The binder covered a surface of the putative transcriptional regulatory protein YebC, from Gammaproteobacteria, where a helix with a largely hydrophobic face lay beside an exposed strand edge. An acidic loop joined the two, and a short helix near the target's N-terminus bordered the site.

Target sequence: MGTAGSVAYLFTKRGEITFEDVSLEDKIMDVALEAGAEDIEVGEDEILVITTPETFGDVQDALTAAGLKSDNAEVVMSPSTKALISDVDQAKLIVKMIDMFEDLDDVQNVYTNVEFTDEVLAELDA

Starting design, a 66-residue minibinder: RSEALDLLARFLLGNGGEFDEESAEEAIEQVEEGVEAAEENPDAPVYFQIKFKDGTSIPLALQFNR

Modelled complex:
């Protein structure tokens, strides 16, 4: 449990269901929470329904039955904490490593807790 | 699966000026053990950690197909 070898404890599996139409907020909240969703995050451009892996299917089915089509629905490994990277050289190495893994035919996803500052993101796009 | 291990090892050793050397060796071992375990349970992610020389540590999880 201590420091030996595994970082699995930094990741939590959760369902994420995304809607780009924020006008549906009230209906999405009512349906999703009744179906067992953990939380609803309302942004300016999207609504995020958060579920456990166990409730993801039930929540997604309930939303579909109510006529609410998600724009994305996925069970992901969500990190419990975020690492904000403001070093461009480190960011470039991290992105390169992730790209190399994602290019492999047998790798489906790469998960990490890294977030980049806006300045770093601008440099990566340059 | 062994391609991911080979890539990680080449990447970390080829960029050894940026990564902490001891933690790079540990990450390679973590992935080697995880790839072996994924042969029995392909749905289990392979977890590892990379560490930069300045102390910045990044956890990663690889999800393989199947």
């Amino acid at each position: 449990m201590g420091t030996a070898g595994s970082v699995a404890y930094l990741f939590t599996k959760r369902g994420e269901i995304t809607f780009e139409d924020v006008s549906l907020e009230d209906k999405i909240m009512d349906v999703a929470l009744e179906a067992g969703a953990e939380d609803i995050e309302v942004g300016e451009d999207e609504i995020l329904v958060i579920t456990t892996p166990e409730t993801f299917g039930d929540v997604q089915d309930a939303l579909t039955a109510a006529g609410l089509k998600s724009d994305n629905a996925e069970v992901v490994m969500s990190p419990s904490t975020k690492a904000l990277i403001s070093d461009v050289d480190q960011a470039k190495l991290i992105v390169k490593m992730i790209d190399m893994f994602e290019d492999l035919d047998d790798v489906q996803n790469v998960y990490t807790n890294v977030e980049f500052t806006d300045e770093v993101l601008a440099e990566l796009d340059a | 699966r062994s391609e991911a291990l080979d890539l990680l090892a080449r990447f970390l050793l080829g960029n050894g000026g940026e990564f902490d050397e001891e933690s790079a060796e540990e990450a390679i071992e973590q992935v080697e053990e995880g790839v072996e375990a994924a042969e029995e349970n392909p749905d289990a992610p392979v977890y590892f950690q990379i560490k930069f020389k300045d102390g910045t540590s990044i956890p990663l999880a690889l999800q393989f197909n199947r």

At the start, the binder's first helix set A4, L7, L8 and F11 against the target's hydrophobic stretch from L93 to L104. The binder's second strand ran along the exposed edge, with backbone hydrogen bonds from A61, Q63 and the following loop residue N65 to target Y111, N109, Q108 and D106. Its first strand reached the target's N-terminal helix through Y47. All structures here were computed rather than measured, and each effect on binding was a judgment drawn from how a predictive model rated the interface.

The first step was P59->D, in the binder's second strand, and the variant was predicted to bind more strongly than the starting design. Proline had touched target V7, L10, F11 and N113, but had no backbone NH to donate. Aspartate gave up the contact with target V7 and hydrogen-bonded to target N113 through both backbone and side chain. The longer strand pairing probably helped, and this variant became the working design.

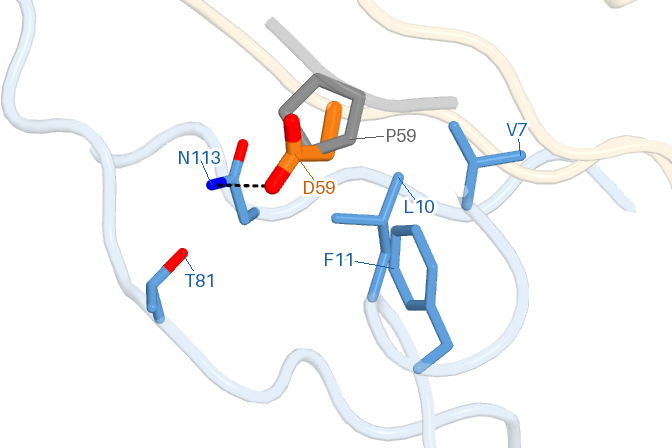
P59->D among target V7, L10, F11 and N113, with the old side chain gray, the new one orange and target residues blue. In every panel, a dashed line is a polar contact in that particular model; the discussion ignores those that don't recur across predictions.

With the working design as the baseline, A61->Y/F64->E/N65->M sharply lowered predicted affinity. The variant could not be placed reliably on the target, so its contacts were unknown. Tyrosine may have been too large for the space alanine occupied against target F11 and Y111, and glutamate may have been repelled by target D106, but neither effect was isolated.

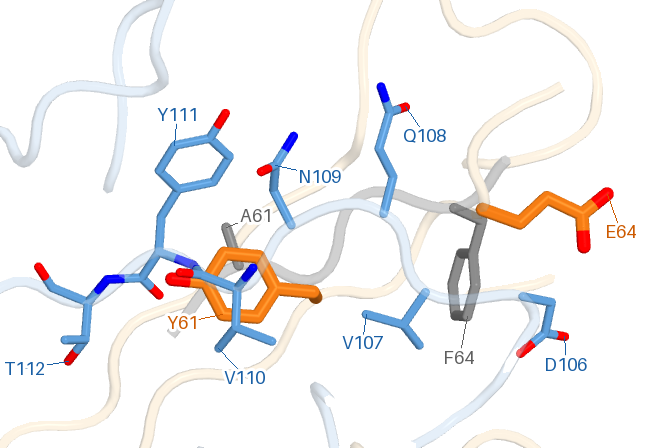
A61->Y and F64->E, laid onto the earlier design's pose beside target D106 to T112.

Relative to the working design, T56->Q did not appreciably alter the modelled association. Threonine, in the second strand, had only grazed target I85 and Q90. The longer glutamine rested against target I85, but the extra contact brought no evident benefit and the substitution was not kept.

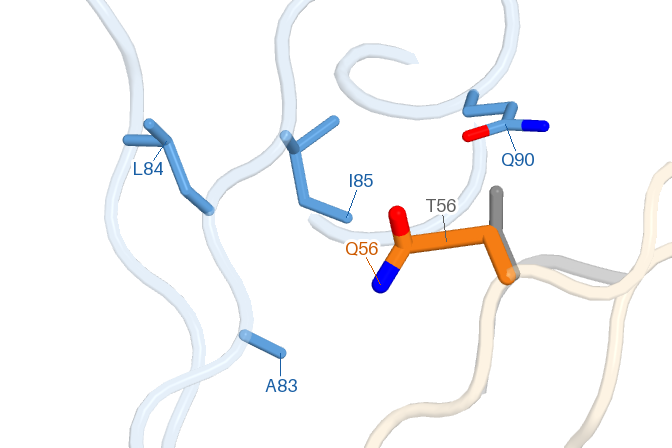
T56->Q near target I85 and Q90.

The L60->F/Q63->P/F64->L variant was predicted to bind far less strongly than the working design. The binder took a different pose, in which F60 touched target M97 and F101, while positions 63 and 64 lost their hold on target D106 to N109. Proline was a plausible cause, since it removed a backbone NH where Q63 had paired with the target strand.

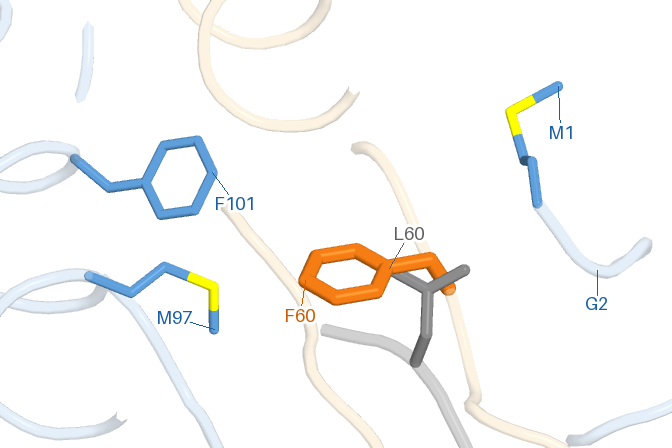
L60->F near target M97 and F101, with the old binder laid onto the new pose.

In the next step, L7->A/D54->S/D59->N kept computed affinity at about the level of the working design. Alanine still reached target M100 and L104, and serine preserved the hydrogen bond to target Q90. Asparagine retained the backbone pairing with target N113 without the side-chain bond, which suggested that the latter was dispensable. The working design stayed unchanged.

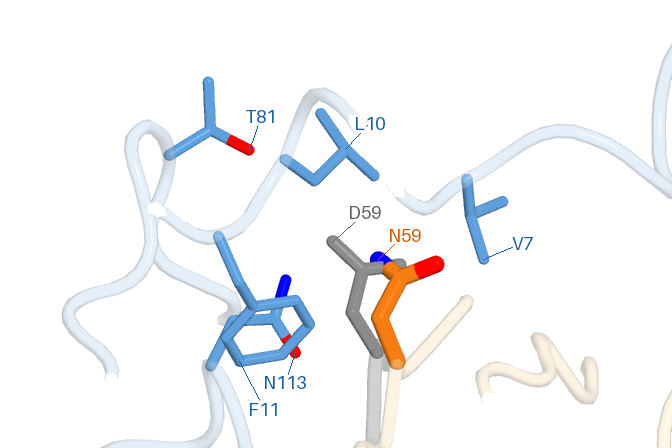
D59->N beside target L10, F11 and N113.

F52->M, in the first strand, left the predicted association much as it was in the working design. Phenylalanine had lain against target Q90 and I94, whereas methionine held only the glutamine. The lost hydrophobic contact appeared to cost little, and phenylalanine remained.

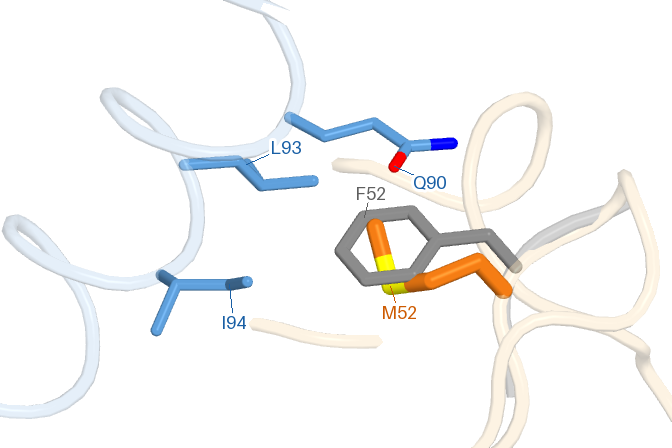
F52->M facing target Q90, L93 and I94.

The Y47->L/T56->I/L60->F variant seemed, by prediction, to bind more strongly than the working design. F60 kept leucine's contacts with target M97 and T112 and added target I98, perhaps filling the space between helix and strand more fully. L47 held target V7 and exchanged target F11 and M77 for A8, while I56 stayed peripheral. No substitution could be credited alone, and all three were carried forward.

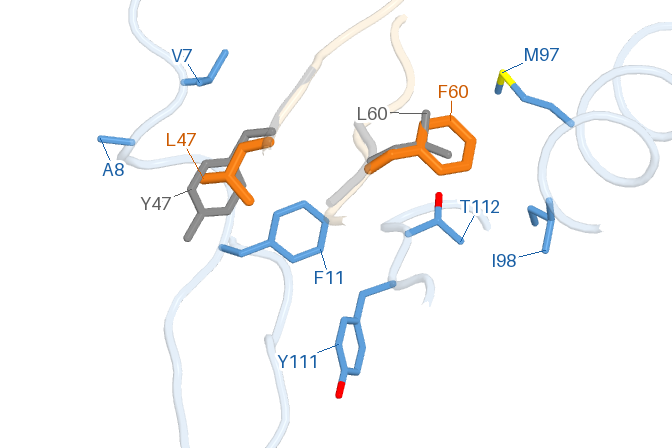
L60->F and Y47->L with target V7, A8, M97, I98 and T112.

Against this new baseline, N65->E held predicted affinity roughly steady. Glutamate lost asparagine's hydrogen bond to the backbone of target D105, but kept the main-chain bond to target D106 and the contact with target Q108. The backbone apparently mattered more here than the side-chain bond. Asparagine was retained.

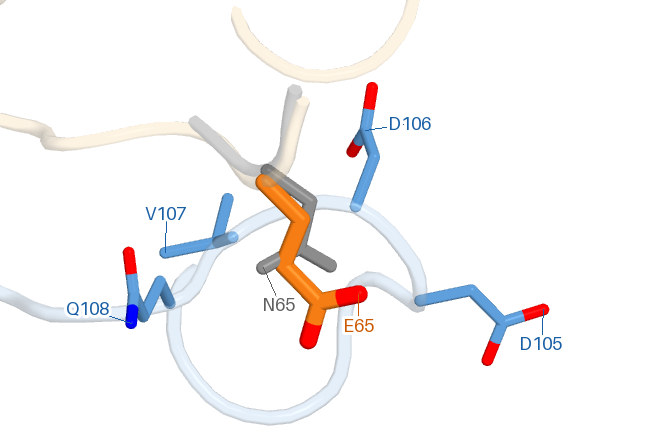
N65->E beside target D105 to Q108.

Relative to the working design, E18->Q/L47->F/F60->Y weakened the modelled association. Q18 still touched target L93, and F47 added contacts with target F11 and M77, but Y60 lost target I98. A hydroxyl may have been unwelcome in the hydrophobic space around position 60, although the larger ring at 47 could also have contributed. The set was dropped.

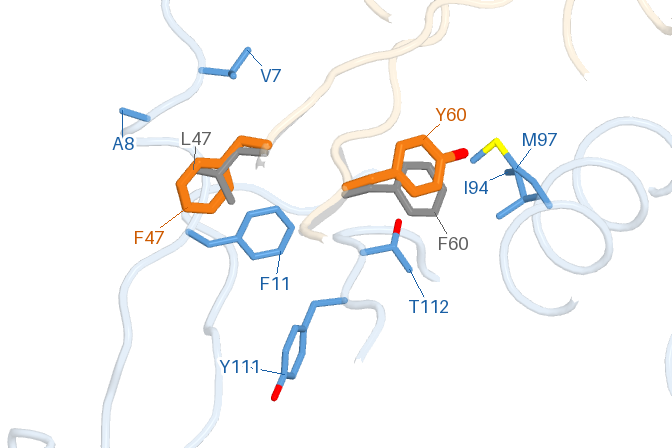
F60->Y and L47->F with target V7, A8, F11, M97 and T112.

The A4->I/L7->A/Q63->E variant was predicted to bind more tightly than the working design, and replaced it. In the first helix, I4 met target L104 and V107 where alanine had met target F101, and A7 kept its predecessor's contacts with target M100 and L104. E63 preserved the strand pairing and the hydrogen bonds to target N109 and Y111, and also reached target M77. The gain could have come from a better-seated helix, from the glutamate, or from both.

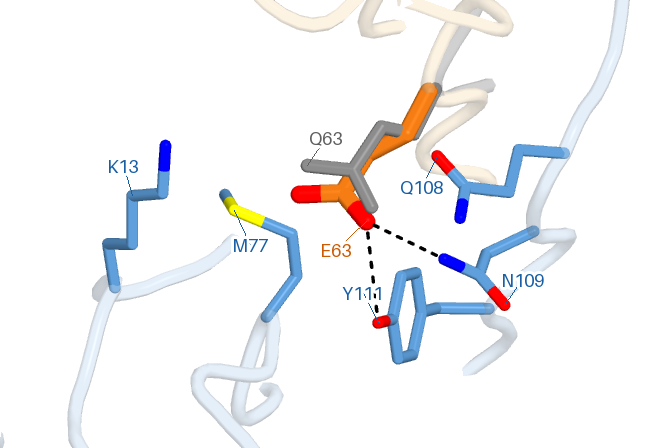
Q63->E among target K13, M77, N109 and Y111.

With the working design as the reference, E3->P/I4->A/F60->W left computed affinity about level and was not adopted. P3 lost a hydrogen bond to the backbone of target D105, and both P3 and A4 only brushed the target. Tryptophan kept phenylalanine's contacts and added target I94. There was evidently room for a larger ring, though a gain there may have been offset by losses in the binder's helix.

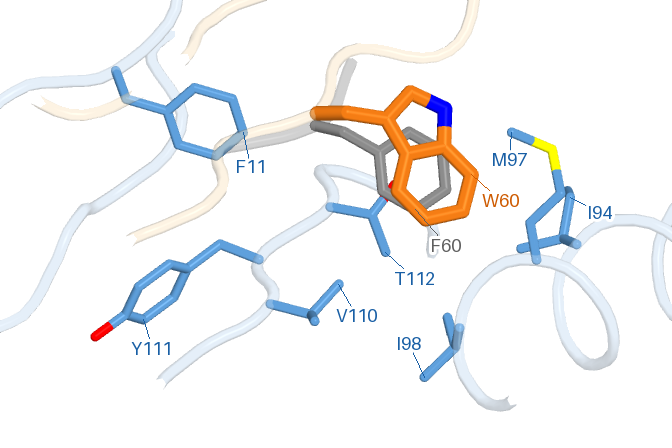
F60->W surrounded by target I94, M97, I98, V110 and T112.

E3->L/D43->T/E63->P greatly weakened the predicted association compared with the working design. No trustworthy arrangement of the complex emerged. D43 had been marginal and E3 had lain by the acidic loop, but E63 had bonded to the target strand through both backbone and side chain. This second large loss with proline at 63 pointed to broken strand pairing, although proline was never tried alone.

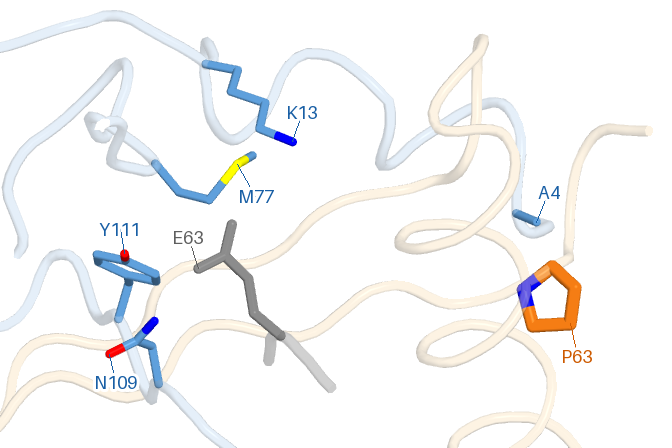
E63->P, laid onto the earlier design's pose near target M77, N109 and Y111.

The E21->A variant was expected to bind about as strongly as the working design. Neither side chain at this position in the binder's second helix made lasting contact with the target, which fitted the neutral result. Glutamate stayed.

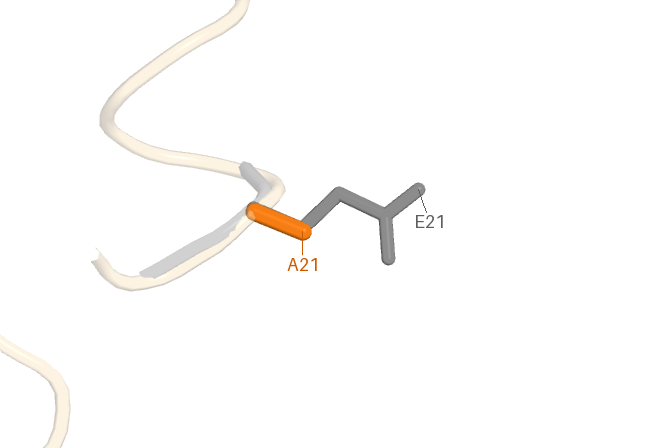
E21->A, with no target residue near enough to be drawn.

Taking the working design as the baseline, K53->G/F64->L raised predicted affinity, and both substitutions were kept. Loop position 53 had no stable contact before or after. F64 had rested on target D106, while leucine only skimmed target D106, V107 and Q108, so the contacts did not explain the gain. The step did show that leucine at 64, earlier part of a large loss, was acceptable in this setting.

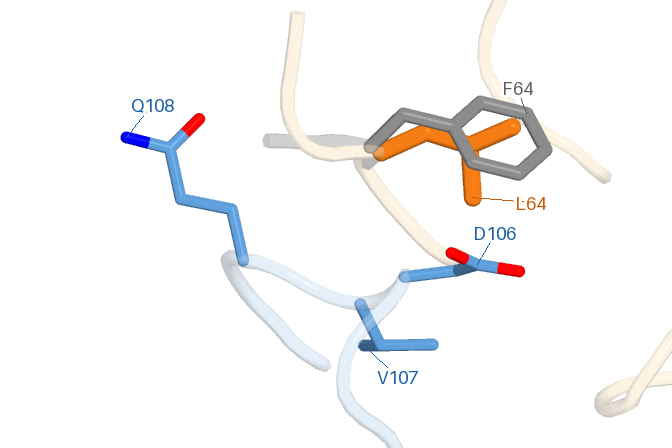
F64->L beside target D106, V107 and Q108.

Relative to the working design, E29->R/F52->L/D59->L weakened the computed association and was set aside. Position 29 stayed clear of the target, and L52 lost target I94, as methionine had done without harm. L59 kept the backbone bonds but lost the side-chain bond to target N113. Since asparagine had also lacked that bond in a neutral step, any cost at 59 more likely came from placing a greasy side chain beside a polar partner.

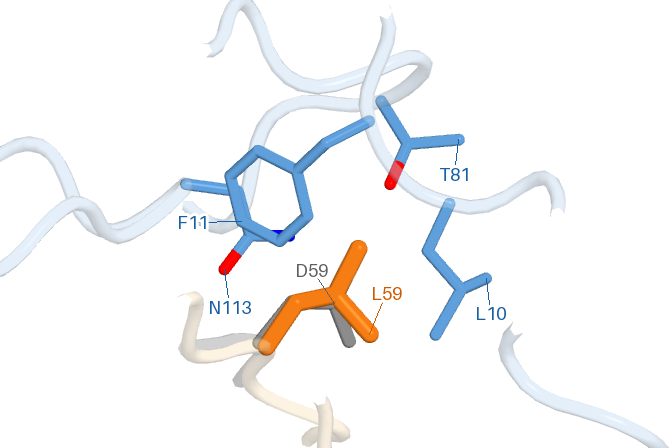
D59->L near target L10, F11, T81 and N113.

The E26->R/E29->R/F52->L variant was predicted to bind about as well as the working design and was not taken up. R26 lost glutamate's contact with target T3, and L52 again let go of target I94. Because this set shared E29->R/F52->L with the preceding step, it made D59->L the likeliest source of that step's loss.

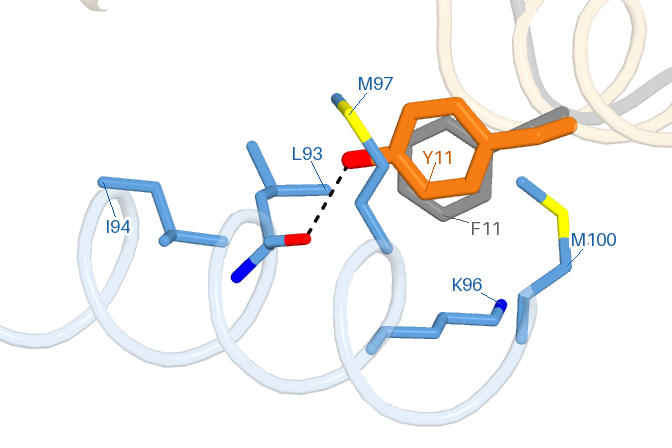
F52->L facing target I85, Q90, L93 and I94.

Between those two steps, F11->Y had been tried in the binder's first helix, and it kept predicted affinity at the working design's baseline. Tyrosine maintained the ring's contacts with target K96, M97 and M100, and traded contact with the side of target L93 for a hydrogen bond to its backbone. Either aromatic residue appeared to suit the site, and phenylalanine was retained.

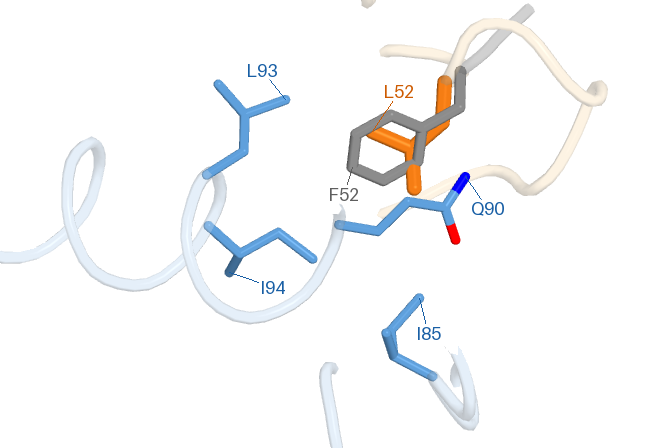
F52->L with target Q90 and I94.

Compared with the working design, E26->R/L47->F/I58->L weakened the modelled association. R26 again lost target T3, L58 kept isoleucine's contacts with target I94 and V114, and F47 added target F11 and M77. Meanwhile, binder F60 lost target I98, F101 and V110, suggesting that a change at 47 or 58 had unseated it. None of these was kept.

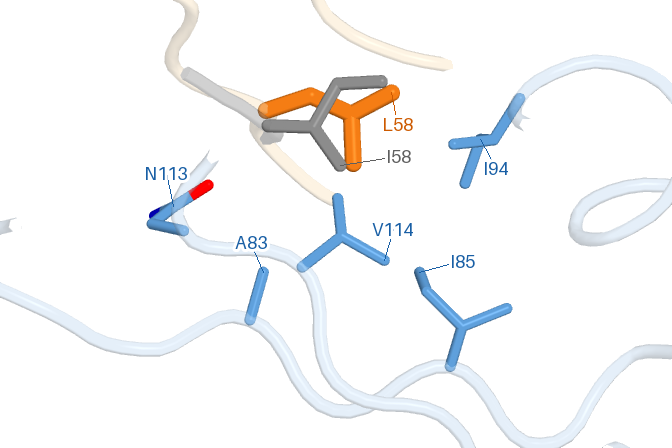
I58->L among target I85, I94 and V114.

The E18->I/D54->H variant was predicted to bind about as strongly as the working design. Isoleucine touched target L93 as glutamate had, and histidine preserved the hydrogen bond to target Q90 while also leaning against it. Both loop positions appeared tolerant, and the working design stood.

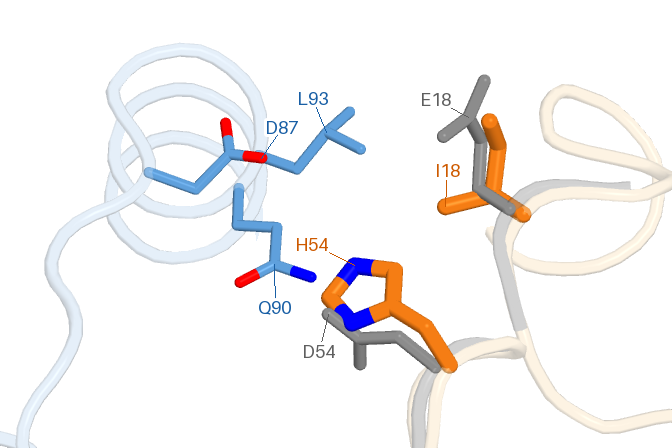
D54->H and E18->I near target D87, Q90 and L93.

The best design overall carried A4->I/L7->A/Y47->L/K53->G/T56->I/P59->D/L60->F/Q63->E/F64->L. It was predicted to bind far more strongly than the starting design, and its interface was modelled with confidence.

Final sequence: RSEILDALARFLLGNGGEFDEESAEEAIEQVEEGVEAAEENPDAPVLFQIKFGDGISIDFALELNR

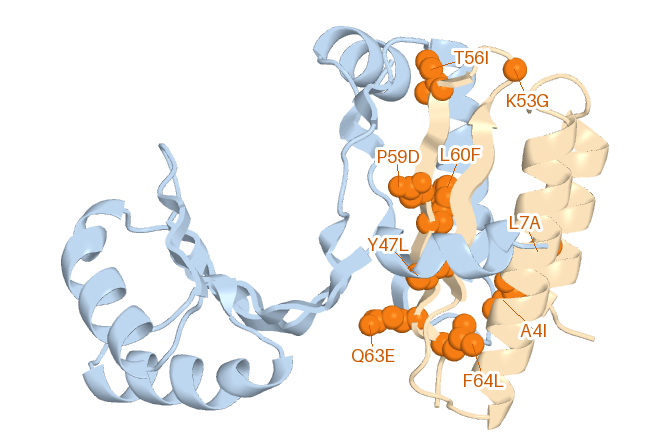
The final complex, with the target pale blue, the binder pale orange and side chains that differ from the start as orange spheres.

The predictions favored a binder that paired its backbone along the target from D106 to N113, using positions 59, 61, 63 and 65. Position 59 suited a small polar residue with a free NH, either aspartate or asparagine. The best design kept alanine at 61 and had glutamate at 63, bonded to target N109 and Y111.

They also favored hydrophobic cover for the target's helix. Phenylalanine at binder position 60 sat against target M97, I98 and F101, with tryptophan tolerated, and either phenylalanine or tyrosine served at binder position 11. Isoleucine at 4, alanine at 7 and leucine at 47 accompanied gains, though only in combinations. The clearest thing to avoid was proline within the paired strand, especially at 63. Leucine at 59, tyrosine at 60, phenylalanine at 47 and the set combining a bulky 61 with an acidic 64 were also disfavored, with less certainty about each one's share.